# Nanobody substitutions against a DUF6883 domain protein

The target was a bacterial DUF6883 domain-containing protein.

Target sequence: MKIPNDSLAYIPPGKLTAHLLSETHSVGKSKAKLFRSIGYNELNISLLKEGLLSIAHNEEILDAQSSEHGVKYLVEGLLQTPAGGTLKIRTIWIIDKGQDRPRFVTAYPV

Starting nanobody, numbered sequentially along the chain: QVQLQESGGGLVQAGGSLRLSCAASGSTFRIAAMGWYRQAPGKQREFVAISASSGTYYAGSVKGRFTISRDNAKNTVYLQMNSLEPEDTAVYYCNVAVRFNEYWGQGTQVTVSA

Co-folded model of the target and the binder:
């Protein structure tokens, strides 16, 4: 089973180039800085975007979690890094309550 | 749920070494990745190093000087910091990822004097 409406998955504008900020009890975090350290930059950041969307489109759900905000989906796949190797990555997507498009939340290496 | 305890920060002169530790407790699930970030005053938090089953990864500014390692039996990640420079001065944060969540430590201060 794939993410519902997987072909409609999207990454919010600016998400990959800016930190995903938590304003509640912690300092903001940036996943874009992690991916820059493994070779992504402005010239090739679109490769990261395309790779993440491809995982959402092609891979099966490994886990799902319902909440008051919607349903989160956990999907894993491989990214080709700019250095020429591959990175196994876990991606998290959410379909917000009342919405139908999977939205990128975060990713981390596994 | 997951609780992180960092240690090993402090004051050191340039060229010196420090070793940071971060122990994770309270997880009923396998910890997928453990790593370190840092934040200097007035700057954004930046990636330092991460240990995952697929490999270890370093920021370019620390590669060759810092070494990340992990003791899975203790759910503990280490950062060996050698050849420290004043530019390494920051609060160092432990980060772990489990299922749908990421967890952060409270941070440990590293200060490198000229």
């Amino acid at each position: 089973m794939k993410i519902p409406n997987d072909s409609l998955a999207y990454i919010p504008p600016g998400k990959l180039t800016a930190h995903l900020l938590s304003e509640t009890h912690s300092v903001g975090k940036s996943k874009a800085k992690l991916f820059r350290s493994i070779g992504y930059n402005e010239l090739n950041i679109s490769l990261l975007k395309e790779g993440l969307l491809s995982i959402a489109h092609n891979e099966e759900i490994l886990d799902a979690q319902s909440s008051e905000h919607g349903v989160k989906y956990l999907v894993e796949g491989l990214l080709q890094t700019p250095a020429g190797g591959t990175l196994k990555i876990r991606t998290i997507w959410i379909i917000d309550k009342g919405q139908d498009r999977p939205r990128f939340v975060t990713a981390y290496p596994v | 749920q997951v609780q992180l305890q960092e240690s090993g920060g402090g004051l050191v002169q340039a060229g010196g070494s420090l070793r940071l530790s971060c122990a994770a407790s309270g997880s009923t699930f396998r910890i997928a990745a453990m790593g370190w970030y840092r934040q200097a005053p007035g700057k954004q938090r930046e990636f330092v190093a991460i240990s995952a089953s697929s490999g270890t990864y370093y920021a370019g500014s620390v590669k060759g000087r810092f070494t990340i390692s992990r003791d899975n039996a203790k759910n503990t990640v280490y950062l060996q910091m050698n050849s420290l420079e004043p530019e390494d001065t920051a609060v160092y944060y432990c980060n772990v990822a489990v299922r749908f969540n990421e967890y952060w430590g409270q941070g440990t201060q590293v200060t490198v004097s000229a």

All structures and binding changes described here came from computational prediction, and none was measured.

## CDR2 and CDR3 at the target's strands and C-terminus

The predicted verdict on Ser54Gly/Phe100Ile was reduced binding. In the starting design, which served as the baseline, CDR2 residue Ser54 lay against target Lys88 and hydrogen-bonded to the backbone of target Val110. Phe100 in CDR3 rested on a strand surface formed by target Asp63, Ala64, Gln65, Lys72, Tyr73, Leu74 and Ile92. The variant could not be placed reliably, and the effects of losing the hydroxyl and the ring could not be separated.

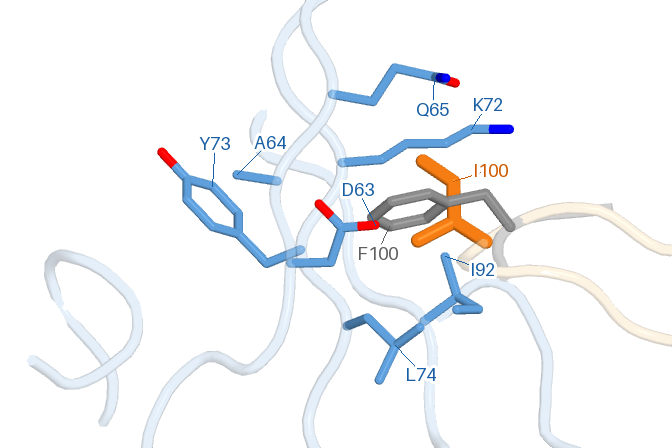
Phe100Ile near target Gln65, Lys72, Leu74 and Ile92, with the old side chain gray, the new one orange and target residues blue. The close-ups each come from a single predicted structure, whose polar contacts are dashed; the description keeps to bonds found in a majority of the models.

Binding computed for Phe100Tyr alone was weaker. Tyrosine kept the ring and added only a hydroxyl, yet the binding geometry became uncertain. The site may have had little room for that group, or no partner to repay its burial.

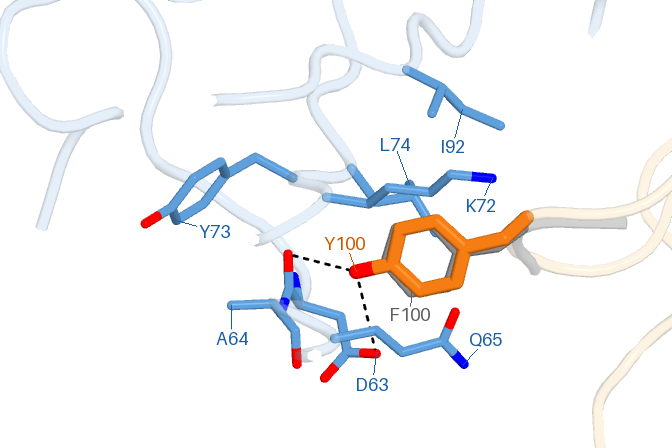
Phe100Tyr with target Asp63, Gln65, Lys72, Tyr73, Leu74 and Ile92.

Introduced into the baseline, Arg99Tyr produced little net change in predicted binding and was not kept. Arg99 in CDR3 had formed a salt bridge with target Asp63 and a backbone hydrogen bond to target Tyr108. Tyrosine retained the backbone bond, hydrogen-bonded to Asp63, and leaned on both Asp63 and target Leu74. The positive charge appeared to be replaceable.

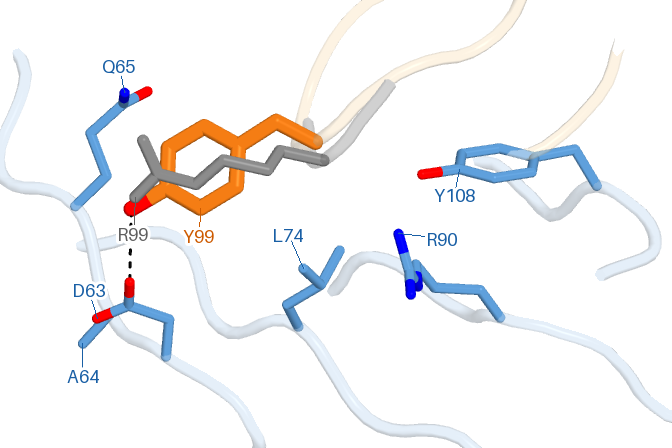
Arg99Tyr with target Asp63, Leu74, Arg90 and Tyr108.

With Ser53Trp/Ser54Val, predicted binding went down. Both CDR2 serines had hydrogen-bonded to the backbone of target Val110, and the variant had no dependable docked arrangement. Larger side chains without hydroxyls probably suited this polar contact poorly, although neither substitution was tested alone.

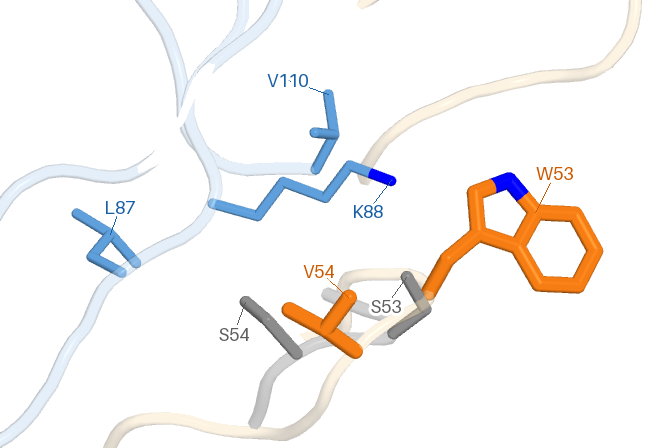
Ser53Trp/Ser54Val beside target Leu87, Lys88 and Val110.

Variant Ser54Asp had lower predicted affinity than the baseline. Target Lys88 might have seemed a natural partner for an acid, but no credible complex emerged. Aspartate cannot donate a hydrogen bond as serine does, which may have mattered next to the backbone of target Val110.

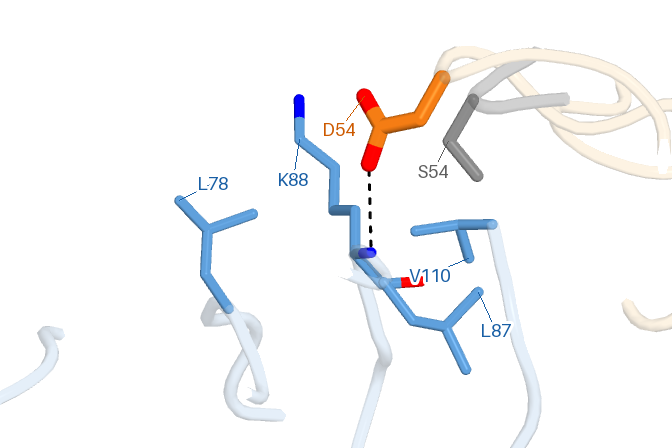
Ser54Asp beside target Leu78, Leu87, Lys88 and Val110.

In a word, the prediction for Phe100Asp was worse, and its placement on the target was unresolved. A short, charged side chain would have been a poor cover for target Leu74 and Ile92, and target Asp63 could have repelled it.

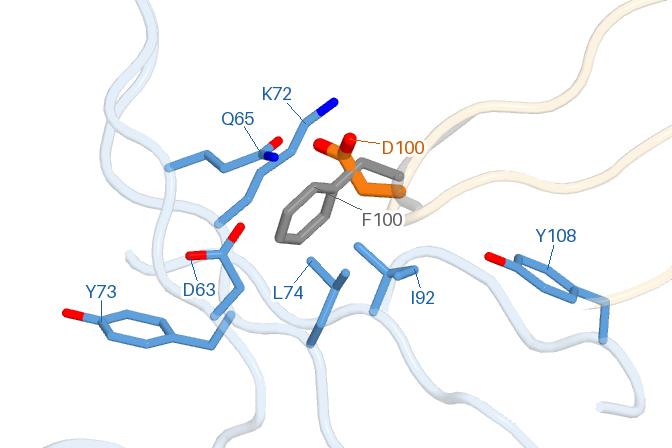
Phe100Asp with target Asp63, Lys72, Leu74, Ile92 and Tyr108.

The modelled verdict on Asn95Arg/Phe100Arg was reduced binding. Asn95 in CDR3 had made no consistent contact with the target, whereas Phe100 had covered a broad patch. Losing the ring was the likelier cause, but the paired substitutions and the lack of a trustworthy structure left that open.

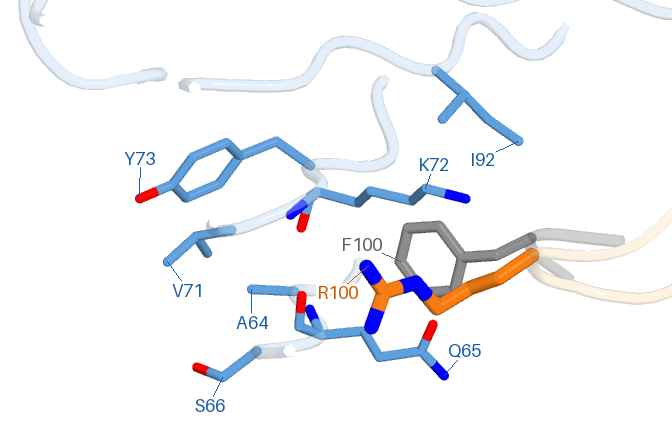
Phe100Arg, overlaid on the earlier design's pose, with target Gln65, Lys72, Tyr73 and Ile92.

Computed binding for Ala33Phe/Ala52Phe was weaker. Ala33 in CDR1 had only grazed target Pro109, and Ala52 in CDR2 had sat against target Val110. The variant did not settle into a convincing position, perhaps because one or both rings crowded the target's C-terminus. The starting design remained the baseline.

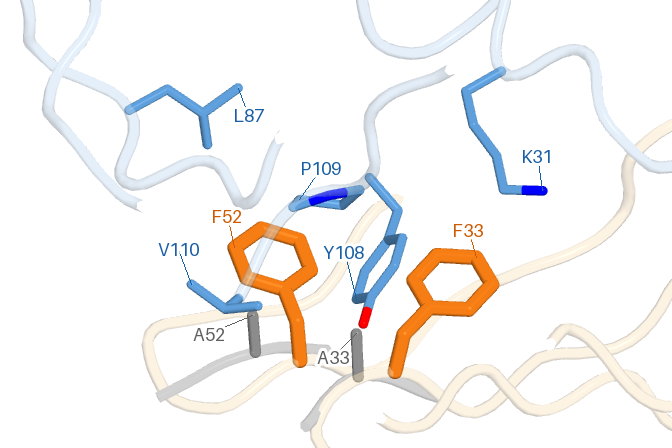
Ala33Phe/Ala52Phe around target Tyr108, Pro109 and Val110.

## CDR1 and CDR3 around target Lys31, Asp63 and Tyr108

Introduced into the baseline, Ala32Pro/Glu102Asp produced a large gain in predicted binding and was carried forward. Pro32 in CDR1 touched target Val110 as alanine had, and Asp102 in CDR3 preserved the salt bridge to target Lys31. Binder Ala33 also came against Val110, and the backbone-to-backbone hydrogen bond with Val110 moved from binder Ser54 to Ser53.

These small shifts did not explain the size of the gain. Proline may have stiffened CDR1, or the shorter acid may have held the salt bridge with less freedom, but neither substitution was isolated.

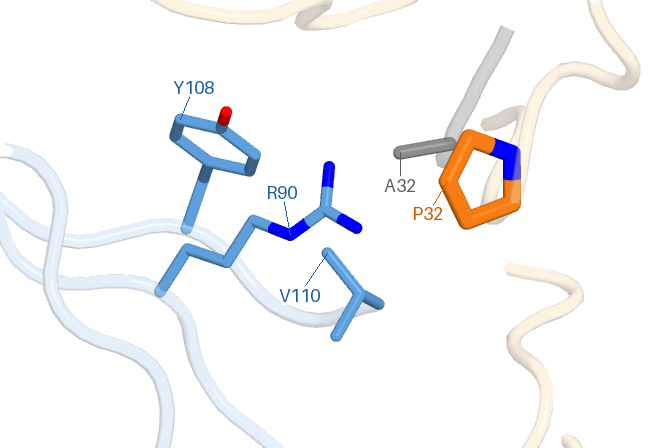
Ala32Pro with target Arg90, Tyr108 and Val110.

With Arg99Asn, predicted binding stayed about level, and the baseline was retained. Asparagine gave up the salt bridge to target Asp63, touched target Leu74 and kept the backbone bond to target Tyr108. The salt bridge again seemed to contribute little.

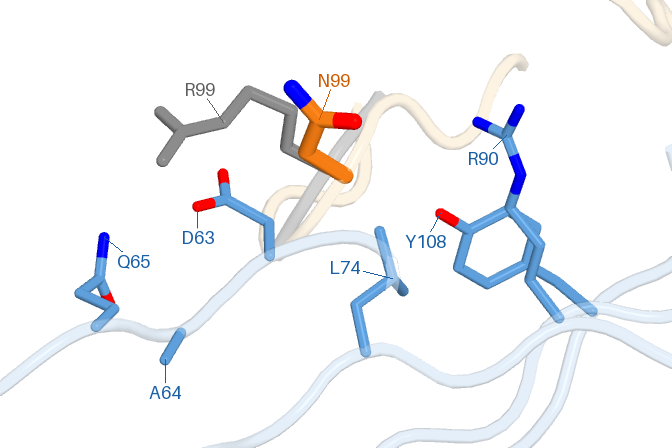
Arg99Asn with target Asp63, Leu74, Arg90 and Tyr108.

Variant Ala33Met had decreased predicted affinity and was dropped. Methionine reached target Tyr108 and Pro109 in place of alanine's contact with Val110. The backbone bond to Val110 moved back from binder Ser53 to Ser54, while binder Tyr57 lost target Ile38 and binder Gln44 lost target Thr24. As with the earlier phenylalanine, extra bulk here may have disturbed how the nanobody was seated.

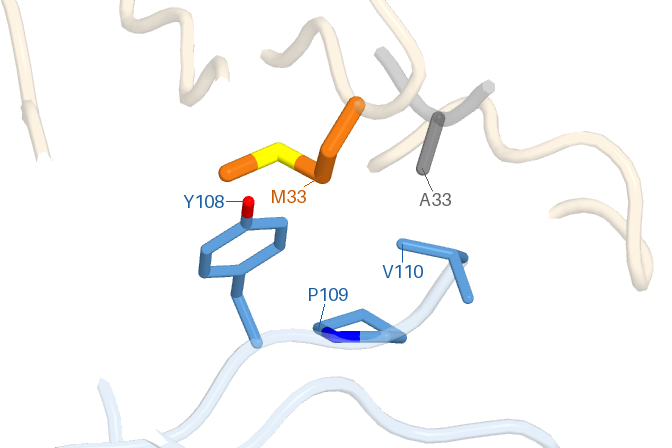
Ala33Met against target Tyr108, Pro109 and Val110.

Summed up in a word, Ala97Ser was predicted to be better, and it joined the baseline. Ala97 in CDR3 had rested on target Tyr108. Serine kept that contact and added a hydrogen bond to target Lys31, already the partner of binder Asp102. Framework Phe47 also gained contact with target Ser37. The hydroxyl probably helped by engaging the lysine while adding very little volume.

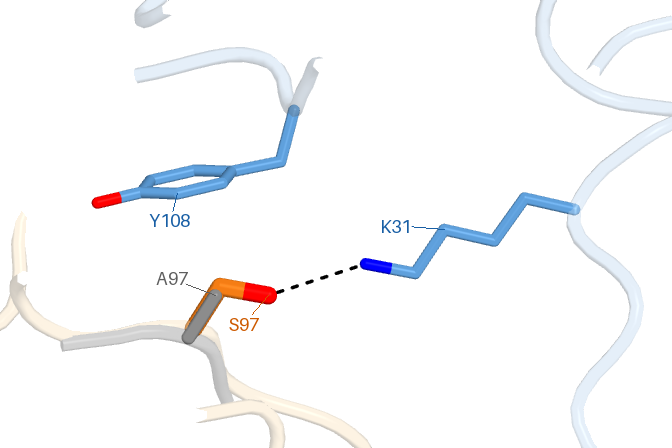
Ala97Ser with target Lys31 and Tyr108.

The computed verdict on Arg99Met was essentially unchanged binding, so arginine stayed. Methionine replaced the salt bridge with packing against target Asp63 and Leu74, and the backbone bond to target Tyr108 persisted. Framework Gln44 and Arg45 lost contacts with the target loop spanning Thr24 to Lys29, at no evident net cost.

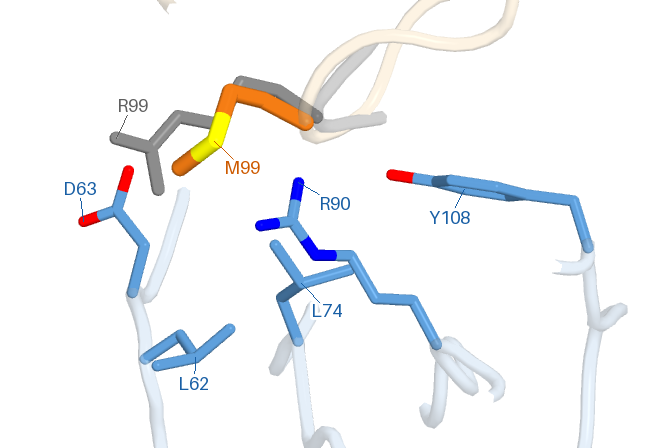
Arg99Met with target Leu62, Asp63, Leu74 and Tyr108.

Computed binding for Arg99Gly was also about the same, and the substitution was not adopted. With the side chain gone, only the backbone hydrogen bond to target Tyr108 remained. Every residue tried at this position shared that bond, suggesting that the main chain mattered more than the side chain.

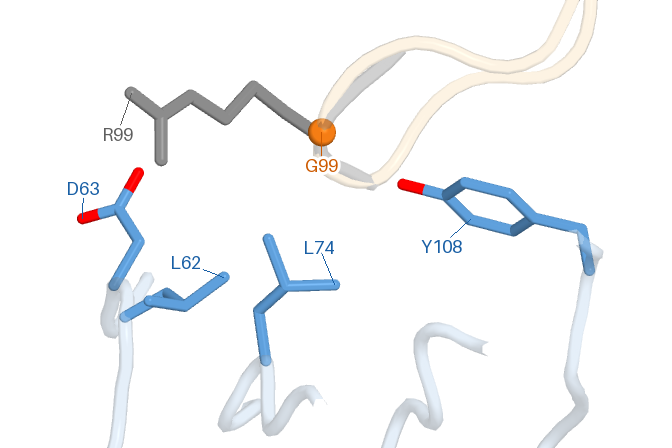
Arg99Gly with target Leu62, Asp63, Leu74 and Tyr108.

## The three CDRs across the target's helix and strands

Introduced into the baseline, Tyr57Ile produced a gain in predicted binding and was kept. Both residues at this CDR2 position contacted target Ile38, in a helix, and Leu87, in a strand. With isoleucine, binder Ala52 reached target Pro109, and binder Ser54 lay against target Lys88 and hydrogen-bonded to its backbone. Some contacts were lost, including those of binder Ala33 and the Ser53 side chain with target Val110. A compact aliphatic residue may have fitted the hydrophobic patch better and let CDR2 settle closer.

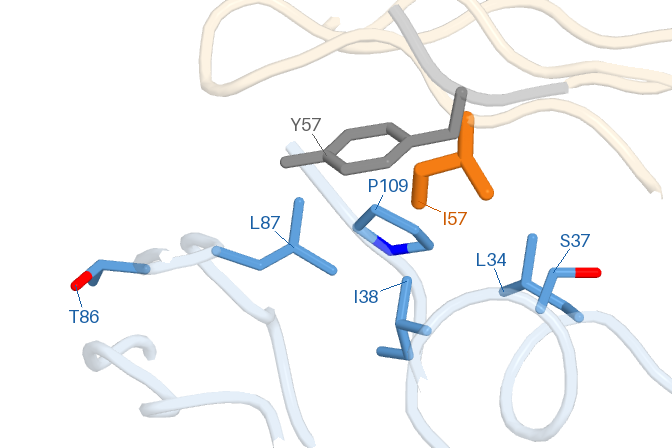
Tyr57Ile with target Leu34, Ile38, Leu87 and Pro109.

With Phe100Asn, predicted binding fell sharply, and no reliable complex was obtained. Asparagine is neutral, so charge alone was unlikely to explain the losses at this position. A small polar amide presumably could not replace the ring over target Leu74 and Ile92.

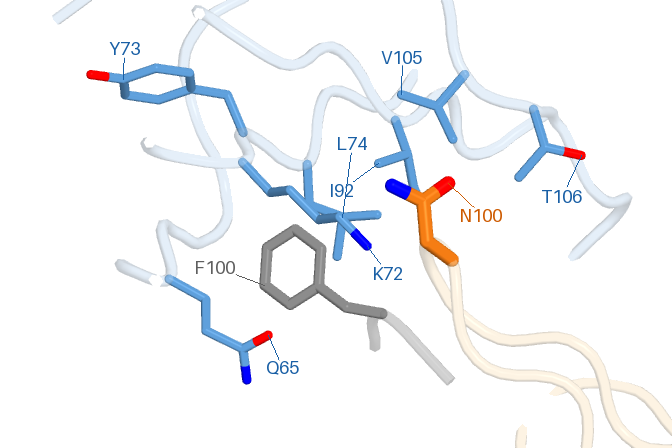
Phe100Asn, overlaid on the earlier design's pose, with target Lys72, Tyr73, Leu74 and Ile92.

Variant Pro32Asn/Ser97Gly had much lower predicted affinity than the baseline. Asn32 still touched target Val110 and added a hydrogen bond to target Arg90. Gly97 lost the bond to target Lys31 and only brushed Tyr108. The salt bridge from framework Glu46 to target Lys33 also disappeared, as did the contacts of binder Tyr37 with target Lys31 and binder Ala52 with target Pro109. Both substitutions could have loosened their loops, and the loss could not be assigned to either.

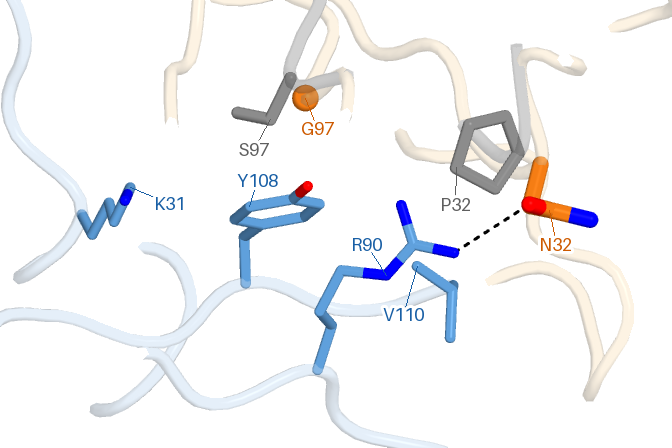
Pro32Asn/Ser97Gly with target Lys31, Arg90, Tyr108 and Val110.

In short, Ala52Tyr/Phe100His was predicted to be far worse. Ala52 had fitted against target Pro109 and Val110, and Phe100 against the strand surface, but the variant's position was indeterminate. Crowding by tyrosine, the smaller and more polar histidine ring, or both could have been responsible.

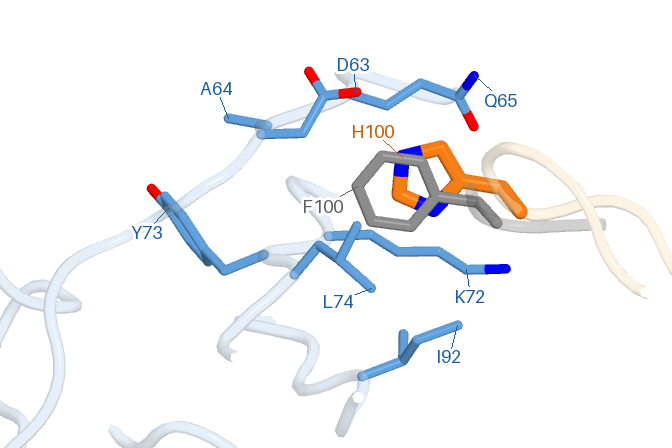
Phe100His, overlaid on the earlier design's pose, with target Asp63, Lys72, Leu74 and Ile92.

## The whole interface

The best design carried Ala32Pro/Tyr57Ile/Ala97Ser/Glu102Asp. It was predicted to bind far better than the starting nanobody, with a confidently modelled interface.

Final sequence: QVQLQESGGGLVQAGGSLRLSCAASGSTFRIPAMGWYRQAPGKQREFVAISASSGTIYAGSVKGRFTISRDNAKNTVYLQMNSLEPEDTAVYYCNVSVRFNDYWGQGTQVTVSA

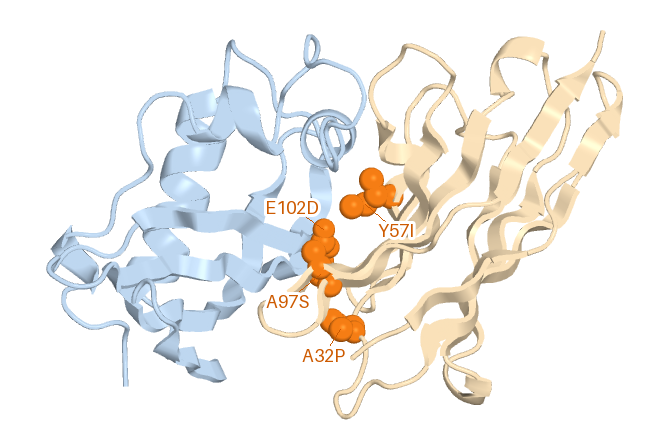
The final complex, with the target pale blue, the binder pale orange and side chains that differ from the start shown as orange spheres.

The predictions favored phenylalanine at binder position 100, covering the strand surface around target Leu74 and Ile92. Every variant that replaced it fared worse, even the one with tyrosine. Neighbouring position 99 accepted very different side chains while its backbone stayed bonded to target Tyr108.

Around the target's C-terminus, the predictions favored small binder residues: alanines at 33 and 52, and serines at 53 and 54 bonding to the backbone of target Val110. Bulk at 33 and an acid at 54 were each unfavorable, while the evidence against bulk at 52 and 53 came only from paired substitutions. Isoleucine was preferred to tyrosine at 57, facing target Ile38 and Leu87.

Target Lys31 was best served by a hydroxyl at binder position 97 together with an acid at 102, where aspartate was favored as a pair with Pro32. Framework Tyr37, Gln44, Glu46, Phe47 and Trp104 completed the modelled interface but were never varied. Overall, the predictions favored keeping the Phe100 ring, adding a compact polar partner for target Lys31, and avoiding large side chains near target Pro109 and Val110.